# Nanobody substitutions against a DUF2442 domain-containing protein

The target is a bacterial DUF2442 domain-containing protein.

Target sequence: MNPRVKAVKARDDYKLEITFSNGEVGMYDCSPLLNFGVFTELKDKIYFQQARAAHGTVVWPHEQDICPDTSYLDSVKIKKSPNKSLQRTGTKSRASTEFCRSAK

Starting nanobody, numbered sequentially along the chain: EVQLVESGGGLVQAGGSLRLSCAASGSIDGKYTMGWYRQAPGKQRVVVASIFFSGRILYSNSVKGRFTISRDNAKNTVYLQMNSLKPEDTAVYYCWLHFPTGEDYWGQGTQVTVSS

Modelled complex:
């Protein structure tokens, strides 16, 4: 099982700095998503900045989410940075059953 | 430096099928996304499909259910199987490769013409 998203920090270039449950920090590039379906809303940088960690992945307020496995597999490992996050970690209100959605 | 070479375009009647291929060569170390865009005459280049390093696949709404993107990792090659083609699919199809660091590479394009 791949590590899950523990914390996320949205950058101003459509990238996410993600801290995973195994302590790794990765950079996830959202730009390939931006022209597909529900992800087109992420082009609004104010909206993009509302990314948060939930259910082991990254979610946005209007229910966009990144597949938990792809958040790890498509991230590029980056150097360890100061351990500060703008997003909440570890909140699990419902289990996510979604592996990798084919849509969107 | 990455080079992308498309092939498989041509003329086909509506309802027909084509399979496009795109082989990537050069400095393709690390994680990358590949996909297809198309540009119809007088229009902007728009996305068709992408396949991420992880194998995640996304399609534009206009091609869902008709087109299938696939990948051969050993050959750094992506394919686009285009079924149930319509005249509206007529365009130059461009292979695209994207690195998470922001670098984009494009092929020279292959023409697809769908006649009624």
């Amino acid at each position: 099982m791949n590590p899950r998203v523990k914390a996320v920090k949205a950058r101003d270039d459509y990238k996410l700095e993600i801290t995973f449950s195994n302590g790794e920090v990765g950079m996830y590039d959202c730009s390939p998503l931006l022209n597909f379906g529900v992800f087109t809303e992420l082009k609004d940088k104010i909206y993009f900045q509302q990314a948060r960690a939930a259910h082991g992945t990254v979610v946005w307020p209007h229910e966009q989410d990144i597949c938990p496995d792809t958040s790890y597999l498509d991230s590029v490992k980056i150097k360890k940075s100061p351990n500060k996050s703008l997003q909440r970690t570890g909140t699990k209100s419902r289990a996510s059953t979604e592996f990798c959605r084919s849509a969107k | 430096e990455v080079q992308l070479v498309e092939s498989g375009g041509g003329l086909v009647q509506a309802g027909g099928s084509l399979r496009l291929s795109c082989a990537a060569s050069g400095s393709i170390d690390g994680k990358y996304t590949m996909g297809w865009y198309r540009q119809a005459p007088g229009k902007q280049r728009v996305v068709v499909a992408s396949i991420f390093f992880s194998g995640r696949i996304l399609y534009s709404n206009s091609v869902k259910g008709r087109f299938t993107i696939s990948r051969d990792n050993a050959k750094n090659t992506v394919y686009l199987q285009m079924n149930s083609l319509k005249p509206e699919d007529t365009a130059v199809y461009y292979c695209w490769l994207h690195f998470p660091t922001g670098e984009d590479y494009w092929g020279q394009g292959t023409q697809v013409t769908v006649s009624s």

All structures and effects described here are predictions from a structural model, unverified by experiment.

## p.Thr33Gly/p.Leu58Phe

The starting nanobody is our template. Its Thr33, in CDR1, grazes target Pro32, while Leu58, in CDR2, rests against target Phe36. As a result of p.Thr33Gly/p.Leu58Phe, predicted affinity decreases sharply. The model cannot place this mutant reliably. Glycine might loosen the loop or phenylalanine crowd the interface, but we cannot separate the two.

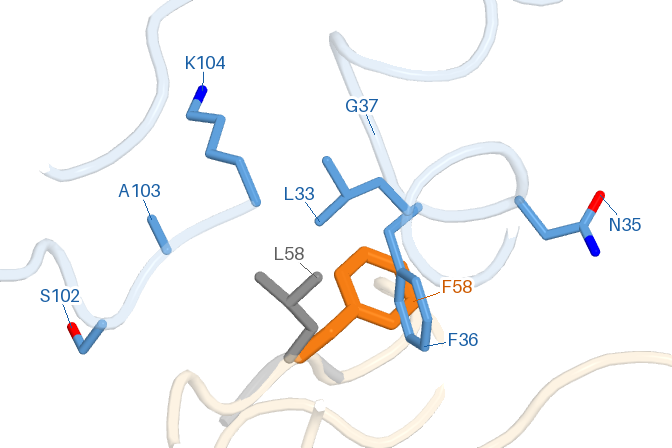
p.Leu58Phe overlaid on the template pose near target Leu33, Asn35 and Phe36, with the old side chain gray, the new one orange and target residues blue. In every panel, a dashed line is a polar contact in that particular model; the discussion ignores those that don't recur across predictions.

## p.Ser54Asn

Ser54 in CDR2 touches target Thr70 and Leu73 and hydrogen-bonds to Asp74 through both backbone and side chain. When it comes to p.Ser54Asn, predicted binding gets much worse. No dependable pose emerges, perhaps because the longer amide cannot fit where the hydroxyl sits.

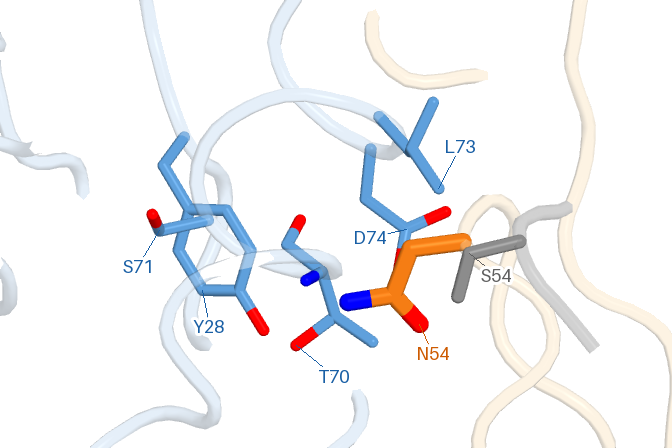
p.Ser54Asn overlaid on the template pose near target Thr70, Leu73 and Asp74.

## p.Arg56Met

Arg56 in CDR2 lies against target Thr70. The call for p.Arg56Met is that predicted binding is up. Methionine keeps that contact, although binder Phe52 loses touch with target Asp74. The site probably suits a flexible nonpolar chain better than a charge with no evident partner. This mutant becomes the template.

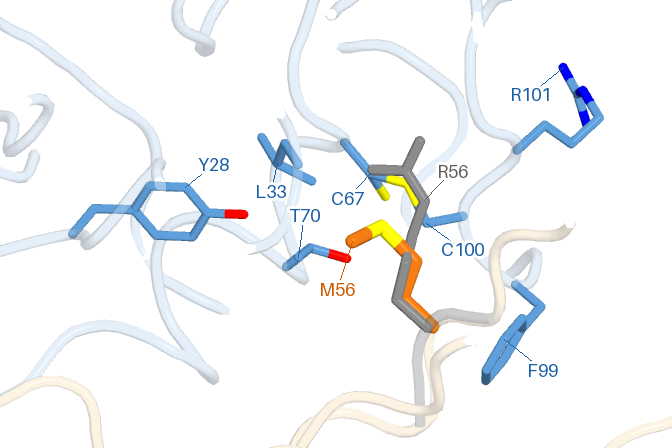
p.Arg56Met near target Leu33, Thr70 and Phe99.

## p.Leu58Ser

Leu58 offers target Phe36 a greasy surface. For p.Leu58Ser, the model predicts severely impaired binding. Serine still reaches Phe36, but a small polar side chain presumably covers the ring poorly.

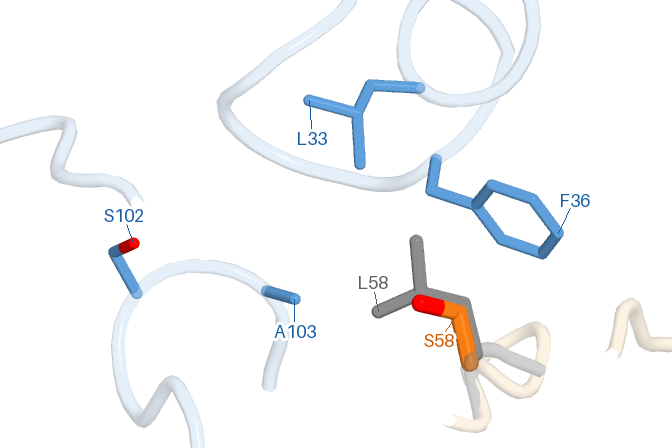
p.Leu58Ser near target Leu33 and Phe36.

## p.Phe53Val

Phe53 in CDR2 hydrogen-bonds to target Asp74 through its backbone. With p.Phe53Val, computed affinity decreases steeply. Valine keeps the bond and touches target Leu73 and Asp74, and binder Ser54 gains a bond to target Thr70. However, binder Lys31 loses its bond to the target's Ser75 backbone, and binder Pro100 leaves target Val76. The phenyl ring may therefore support the neighboring loops.

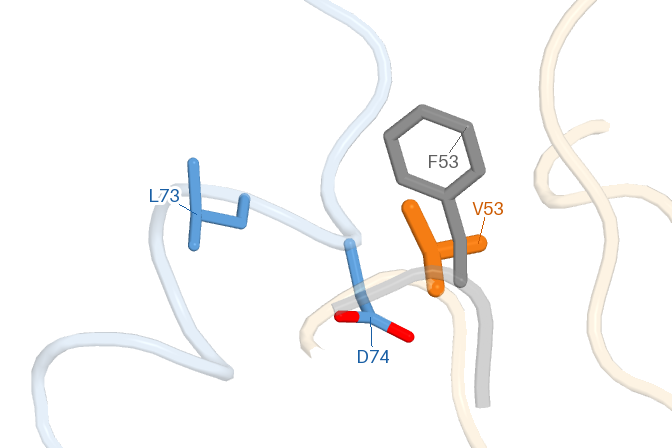
p.Phe53Val near target Leu73 and Asp74.

## p.His98Tyr

His98 in CDR3 hydrogen-bonds to target Asp29 and leans on Pro32. As for p.His98Tyr, modelled binding gets far worse. Tyrosine retains both interactions and also presses against Asp29, so the contacts do not explain the drop.

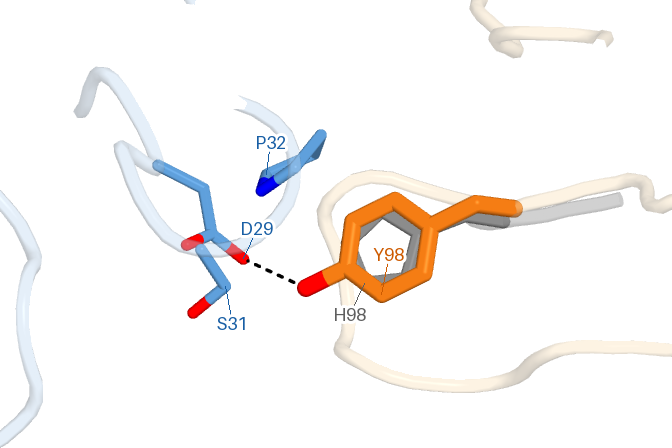
p.His98Tyr near target Asp29, Ser31 and Pro32.

## p.His98Asn

Here the same histidine, bridging target Asp29 and Pro32, becomes a smaller amide. The prediction for p.His98Asn is that binding is far down. The mutant has no reliable pose. Together with the tyrosine result, this suggests that histidine's particular size and geometry matter.

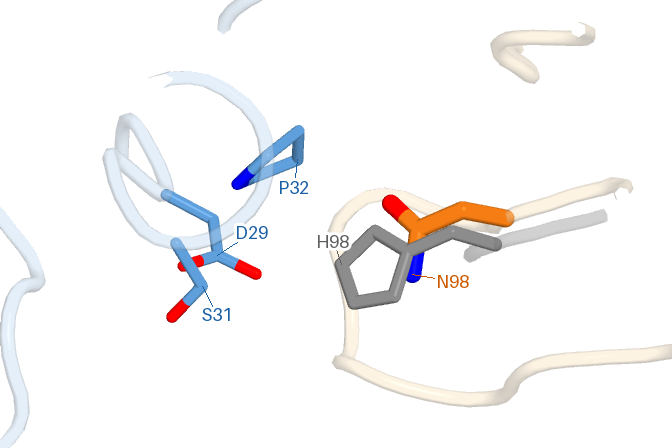
p.His98Asn near target Asp29, Ser31 and Pro32.

## p.Met56Ile/p.Pro100Asp

Met56 meets target Thr70, and Pro100 in CDR3 meets target Val76. The model's output for p.Met56Ile/p.Pro100Asp is greatly impaired binding. The pose is uncertain. Isoleucine's branching could fit poorly, or the new aspartate could be repelled by target Asp29 and Asp74; neither is tested alone.

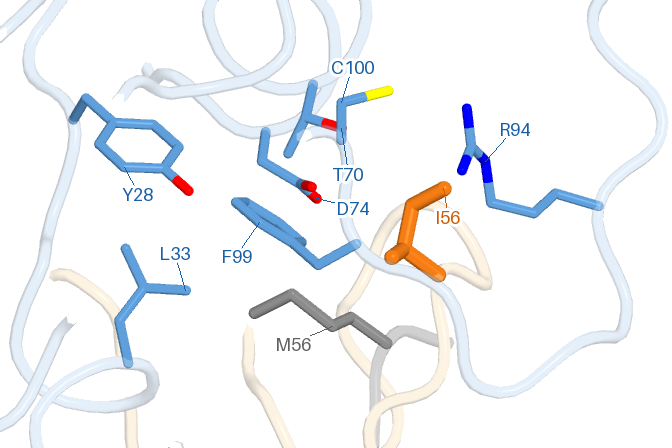
p.Met56Ile near target Leu33, Thr70 and Phe99.

## p.Tyr59His

Tyr59 in CDR2 only brushes target Phe36. After p.Tyr59His, predicted affinity roughly holds. Histidine makes the same marginal contact, suggesting a peripheral position. The template keeps its tyrosine.

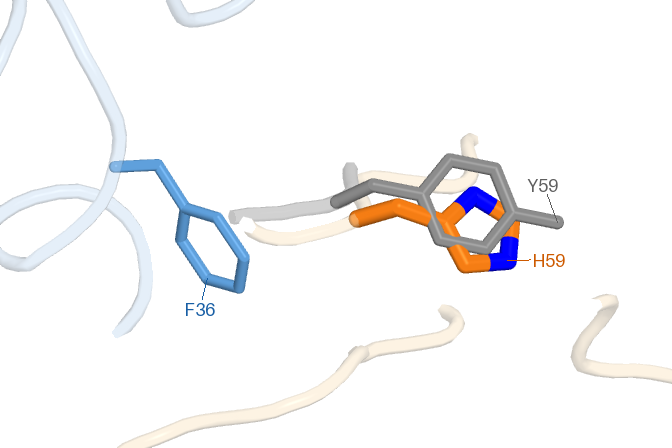
p.Tyr59His near target Phe36.

## p.Phe52His

Phe52 in CDR2 sits against target Pro32 and Leu33. Turning to p.Phe52His, predicted binding gets much worse. The model finds no convincing arrangement, plausibly because a smaller, polar ring is a poor match for this hydrophobic patch.

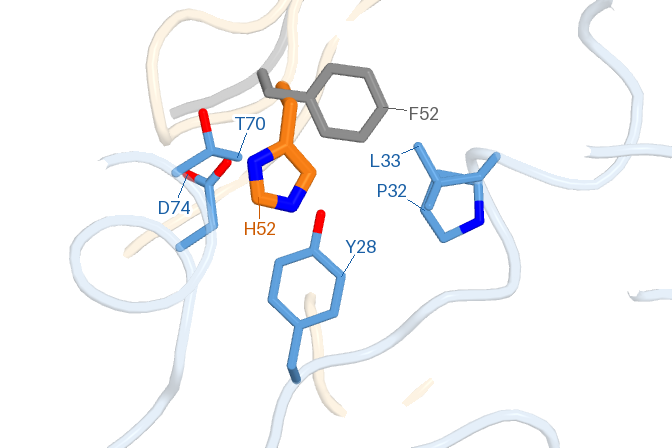
p.Phe52His overlaid on the template pose near target Pro32, Leu33 and Asp74.

## p.Phe53Met

Phe53's direct link to the target is its backbone bond to Asp74. The call for p.Phe53Met is that computed binding is down heavily. That bond survives, but binder Lys31 again lets go of the target's Ser75 backbone. As with valine, hydrophobicity alone seems unable to replace the ring's shape.

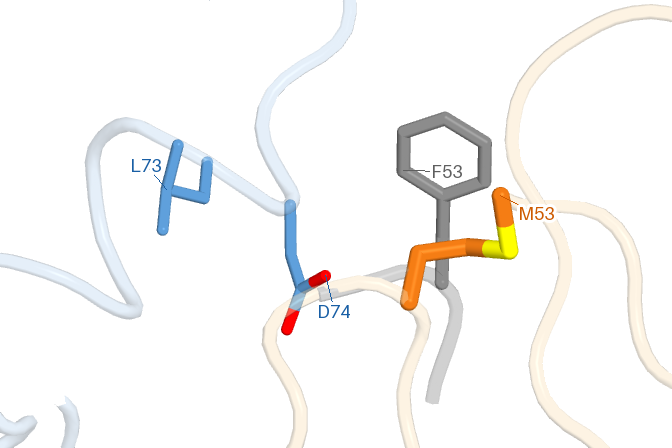
p.Phe53Met near target Leu73 and Asp74.

## p.Phe53Tyr/p.His98Gly

This pair alters Phe53, bonded to target Asp74, and His98, which engages target Asp29 and Pro32. For p.Phe53Tyr/p.His98Gly, the model predicts badly impaired binding. It settles on no trustworthy pose. Glycine removes the side chain that reaches Asp29, but both positions are sensitive, so either substitution could be responsible.

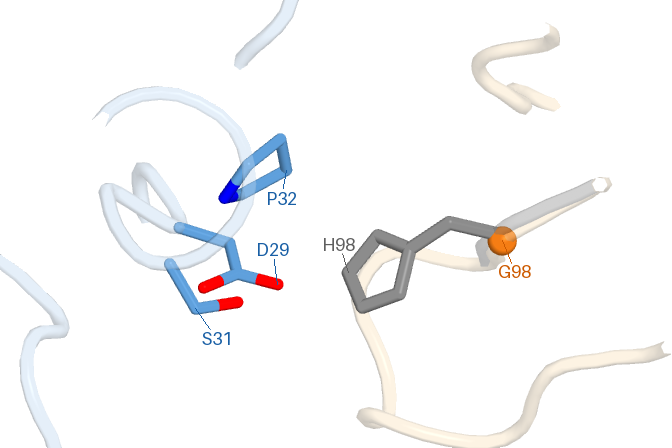
p.His98Gly overlaid on the template pose near target Asp29, Ser31 and Pro32.

## p.Ser50Gly/p.Pro100His

Ser50 in CDR2 contacts target Phe36, and Pro100 contacts target Val76. As a result of p.Ser50Gly/p.Pro100His, predicted affinity increases. Gly50 only skims Phe36. His100 lies against target Asp74 and hydrogen-bonds to its backbone, while binder Thr101 takes over at Val76. The new bond is an appealing explanation, but glycine may also make useful room, so the credit belongs to the pair. Both enter the template.

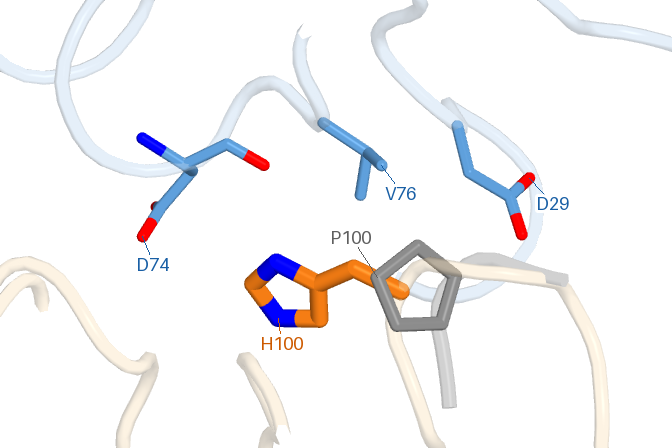
p.Pro100His near target Asp29, Asp74 and Val76.

## p.Phe52Asn

Phe52 covers target Pro32 and Leu33. When it comes to p.Phe52Asn, modelled binding gets far worse. The mutant cannot be positioned with confidence. Like histidine, asparagine probably offers this patch too little nonpolar surface.

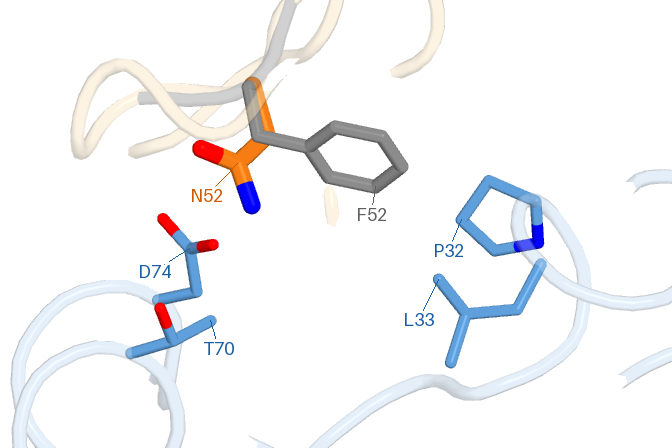
p.Phe52Asn overlaid on the template pose near target Pro32, Leu33 and Asp74.

## p.Phe52Trp

The phenyl ring on target Pro32 and Leu33 now becomes an indole. The prediction for p.Phe52Trp is that binding is up. Tryptophan keeps those contacts and extends to target Phe36 and Asp74, so its broader face likely fills the site more completely. This mutant becomes the template.

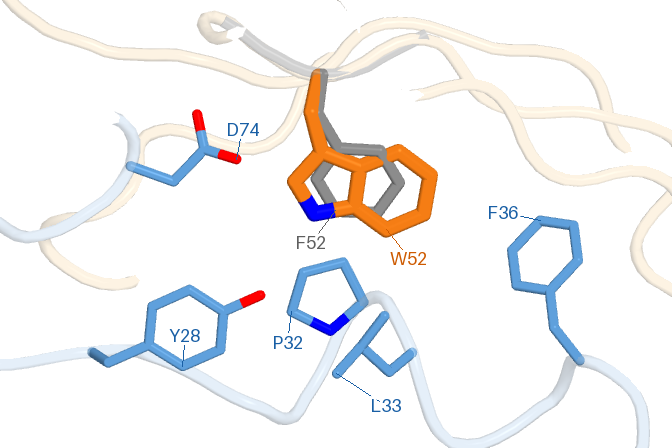
p.Phe52Trp near target Pro32, Leu33, Phe36 and Asp74.

## p.His98Asn

In the updated template, His98 still bonds to target Asp29 and touches Pro32. The model's output for p.His98Asn in this background is impaired binding, though less drastically than before. Asparagine stays on Pro32 but loses the Asp29 bond, perhaps for lack of reach. Binder Leu58 also loses a contact that the template now makes with target Phe39.

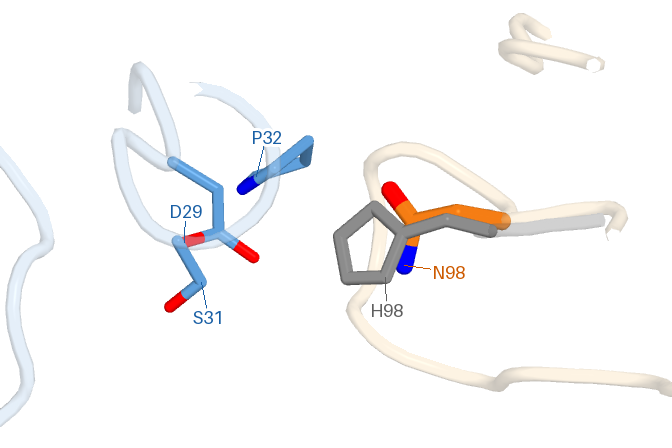
p.His98Asn near target Asp29, Ser31 and Pro32.

## p.Phe53His/p.Met56Thr

Phe53 makes its backbone bond to target Asp74, and Met56 rests on target Thr70. With p.Phe53His/p.Met56Thr, predicted affinity decreases. His53 loses the bond and merely grazes target Leu73 and Asp74. Thr56 hydrogen-bonds to Thr70 and touches target Phe99, and binder His98 gains a bond to target Ser31. Meanwhile, binder Ser54 and Leu58 lose their contacts with target Thr70 and Phe39, respectively. The new bonds apparently fail to offset these losses, though neither substitution can be blamed alone.

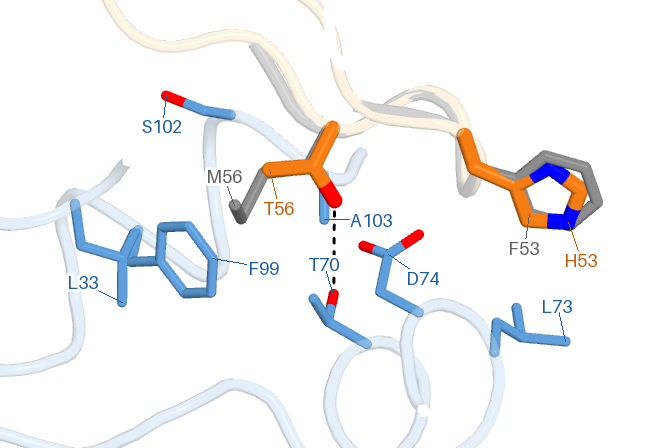
p.Phe53His/p.Met56Thr near target Thr70, Leu73, Asp74 and Phe99.

## p.Trp52Thr

Trp52 spans target Pro32, Leu33, Phe36 and Asp74. As for p.Trp52Thr, computed binding gets much worse. Threonine trades that packing for a hydrogen bond to Asp74. Binder Tyr37 loses its bond to target Asn35, and binder Ser54 and Leu58 slip off target Thr70 and Phe39, respectively. The large ring seems to seat the surrounding interface as well.

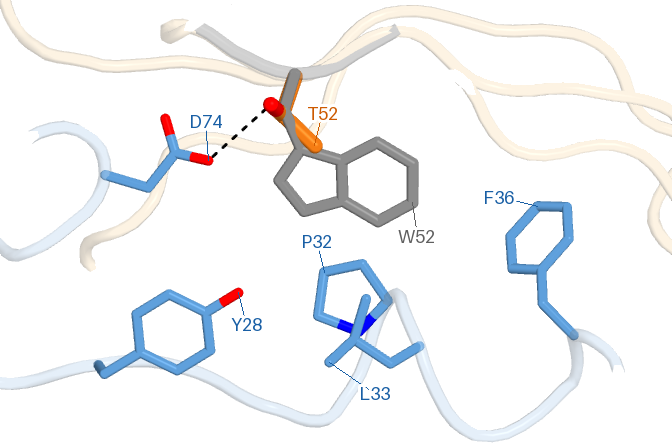
p.Trp52Thr near target Pro32, Leu33, Phe36 and Asp74.

## p.Leu58Ile/p.Trp96Leu

Leu58 touches target Phe36 and Phe39, while Trp96 in CDR3 lies against target Pro32. The call for p.Leu58Ile/p.Trp96Leu is that predicted binding is far down. Ile58 keeps only Phe36, Leu96 makes no persistent target contact, and binder Tyr37 loses its bond to target Asn35. Reduced hydrophobic coverage is the likely cause, but we cannot apportion it between the substitutions.

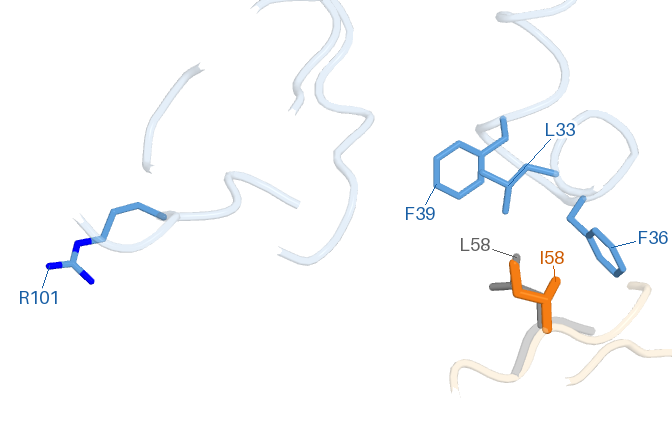
p.Leu58Ile near target Leu33, Phe36 and Phe39.

## What the target wants from a binder

The best design is p.Ser50Gly/p.Phe52Trp/p.Arg56Met/p.Pro100His. It has a confidently modelled interface and is predicted to bind far better than the starting nanobody.

Final sequence: EVQLVESGGGLVQAGGSLRLSCAASGSIDGKYTMGWYRQAPGKQRVVVAGIWFSGMILYSNSVKGRFTISRDNAKNTVYLQMNSLKPEDTAVYYCWLHFHTGEDYWGQGTQVTVSS

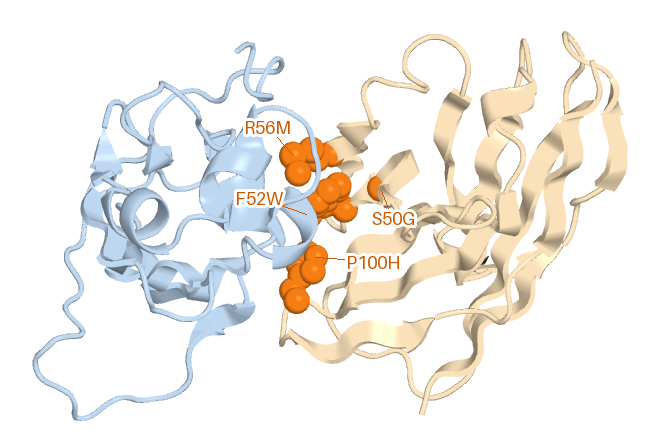
The final complex, with the target pale blue, the binder pale orange and side chains that differ from the start shown as orange spheres.

The predictions favor broad nonpolar coverage of target Pro32, Leu33, Phe36 and Phe39. On the binder, that means a large aromatic at position 52, preferably tryptophan, and leucine at 58. Trp96 and framework Val47 complete the coverage, and framework Tyr37 bonds to target Asn35. Beside target Thr70, methionine is preferred to arginine at binder position 56.

Around this patch, the predictions favor closely fitted hydrogen bonds. Target Asp74 engages the binder's Phe53 backbone, small Ser54 and His100, the last supported only in combination with Gly50. Binder Lys31 holds the backbone of target Leu73 and Ser75, and binder His98 pairs with target Asp29.

The model argues against smaller, polar residues at binder position 52, serine at 58, asparagine at 54, and the tested replacements for Phe53 and His98. Keeping or adding a hydrogen bond is not enough for better predicted binding when the side chain's shape no longer suits its site.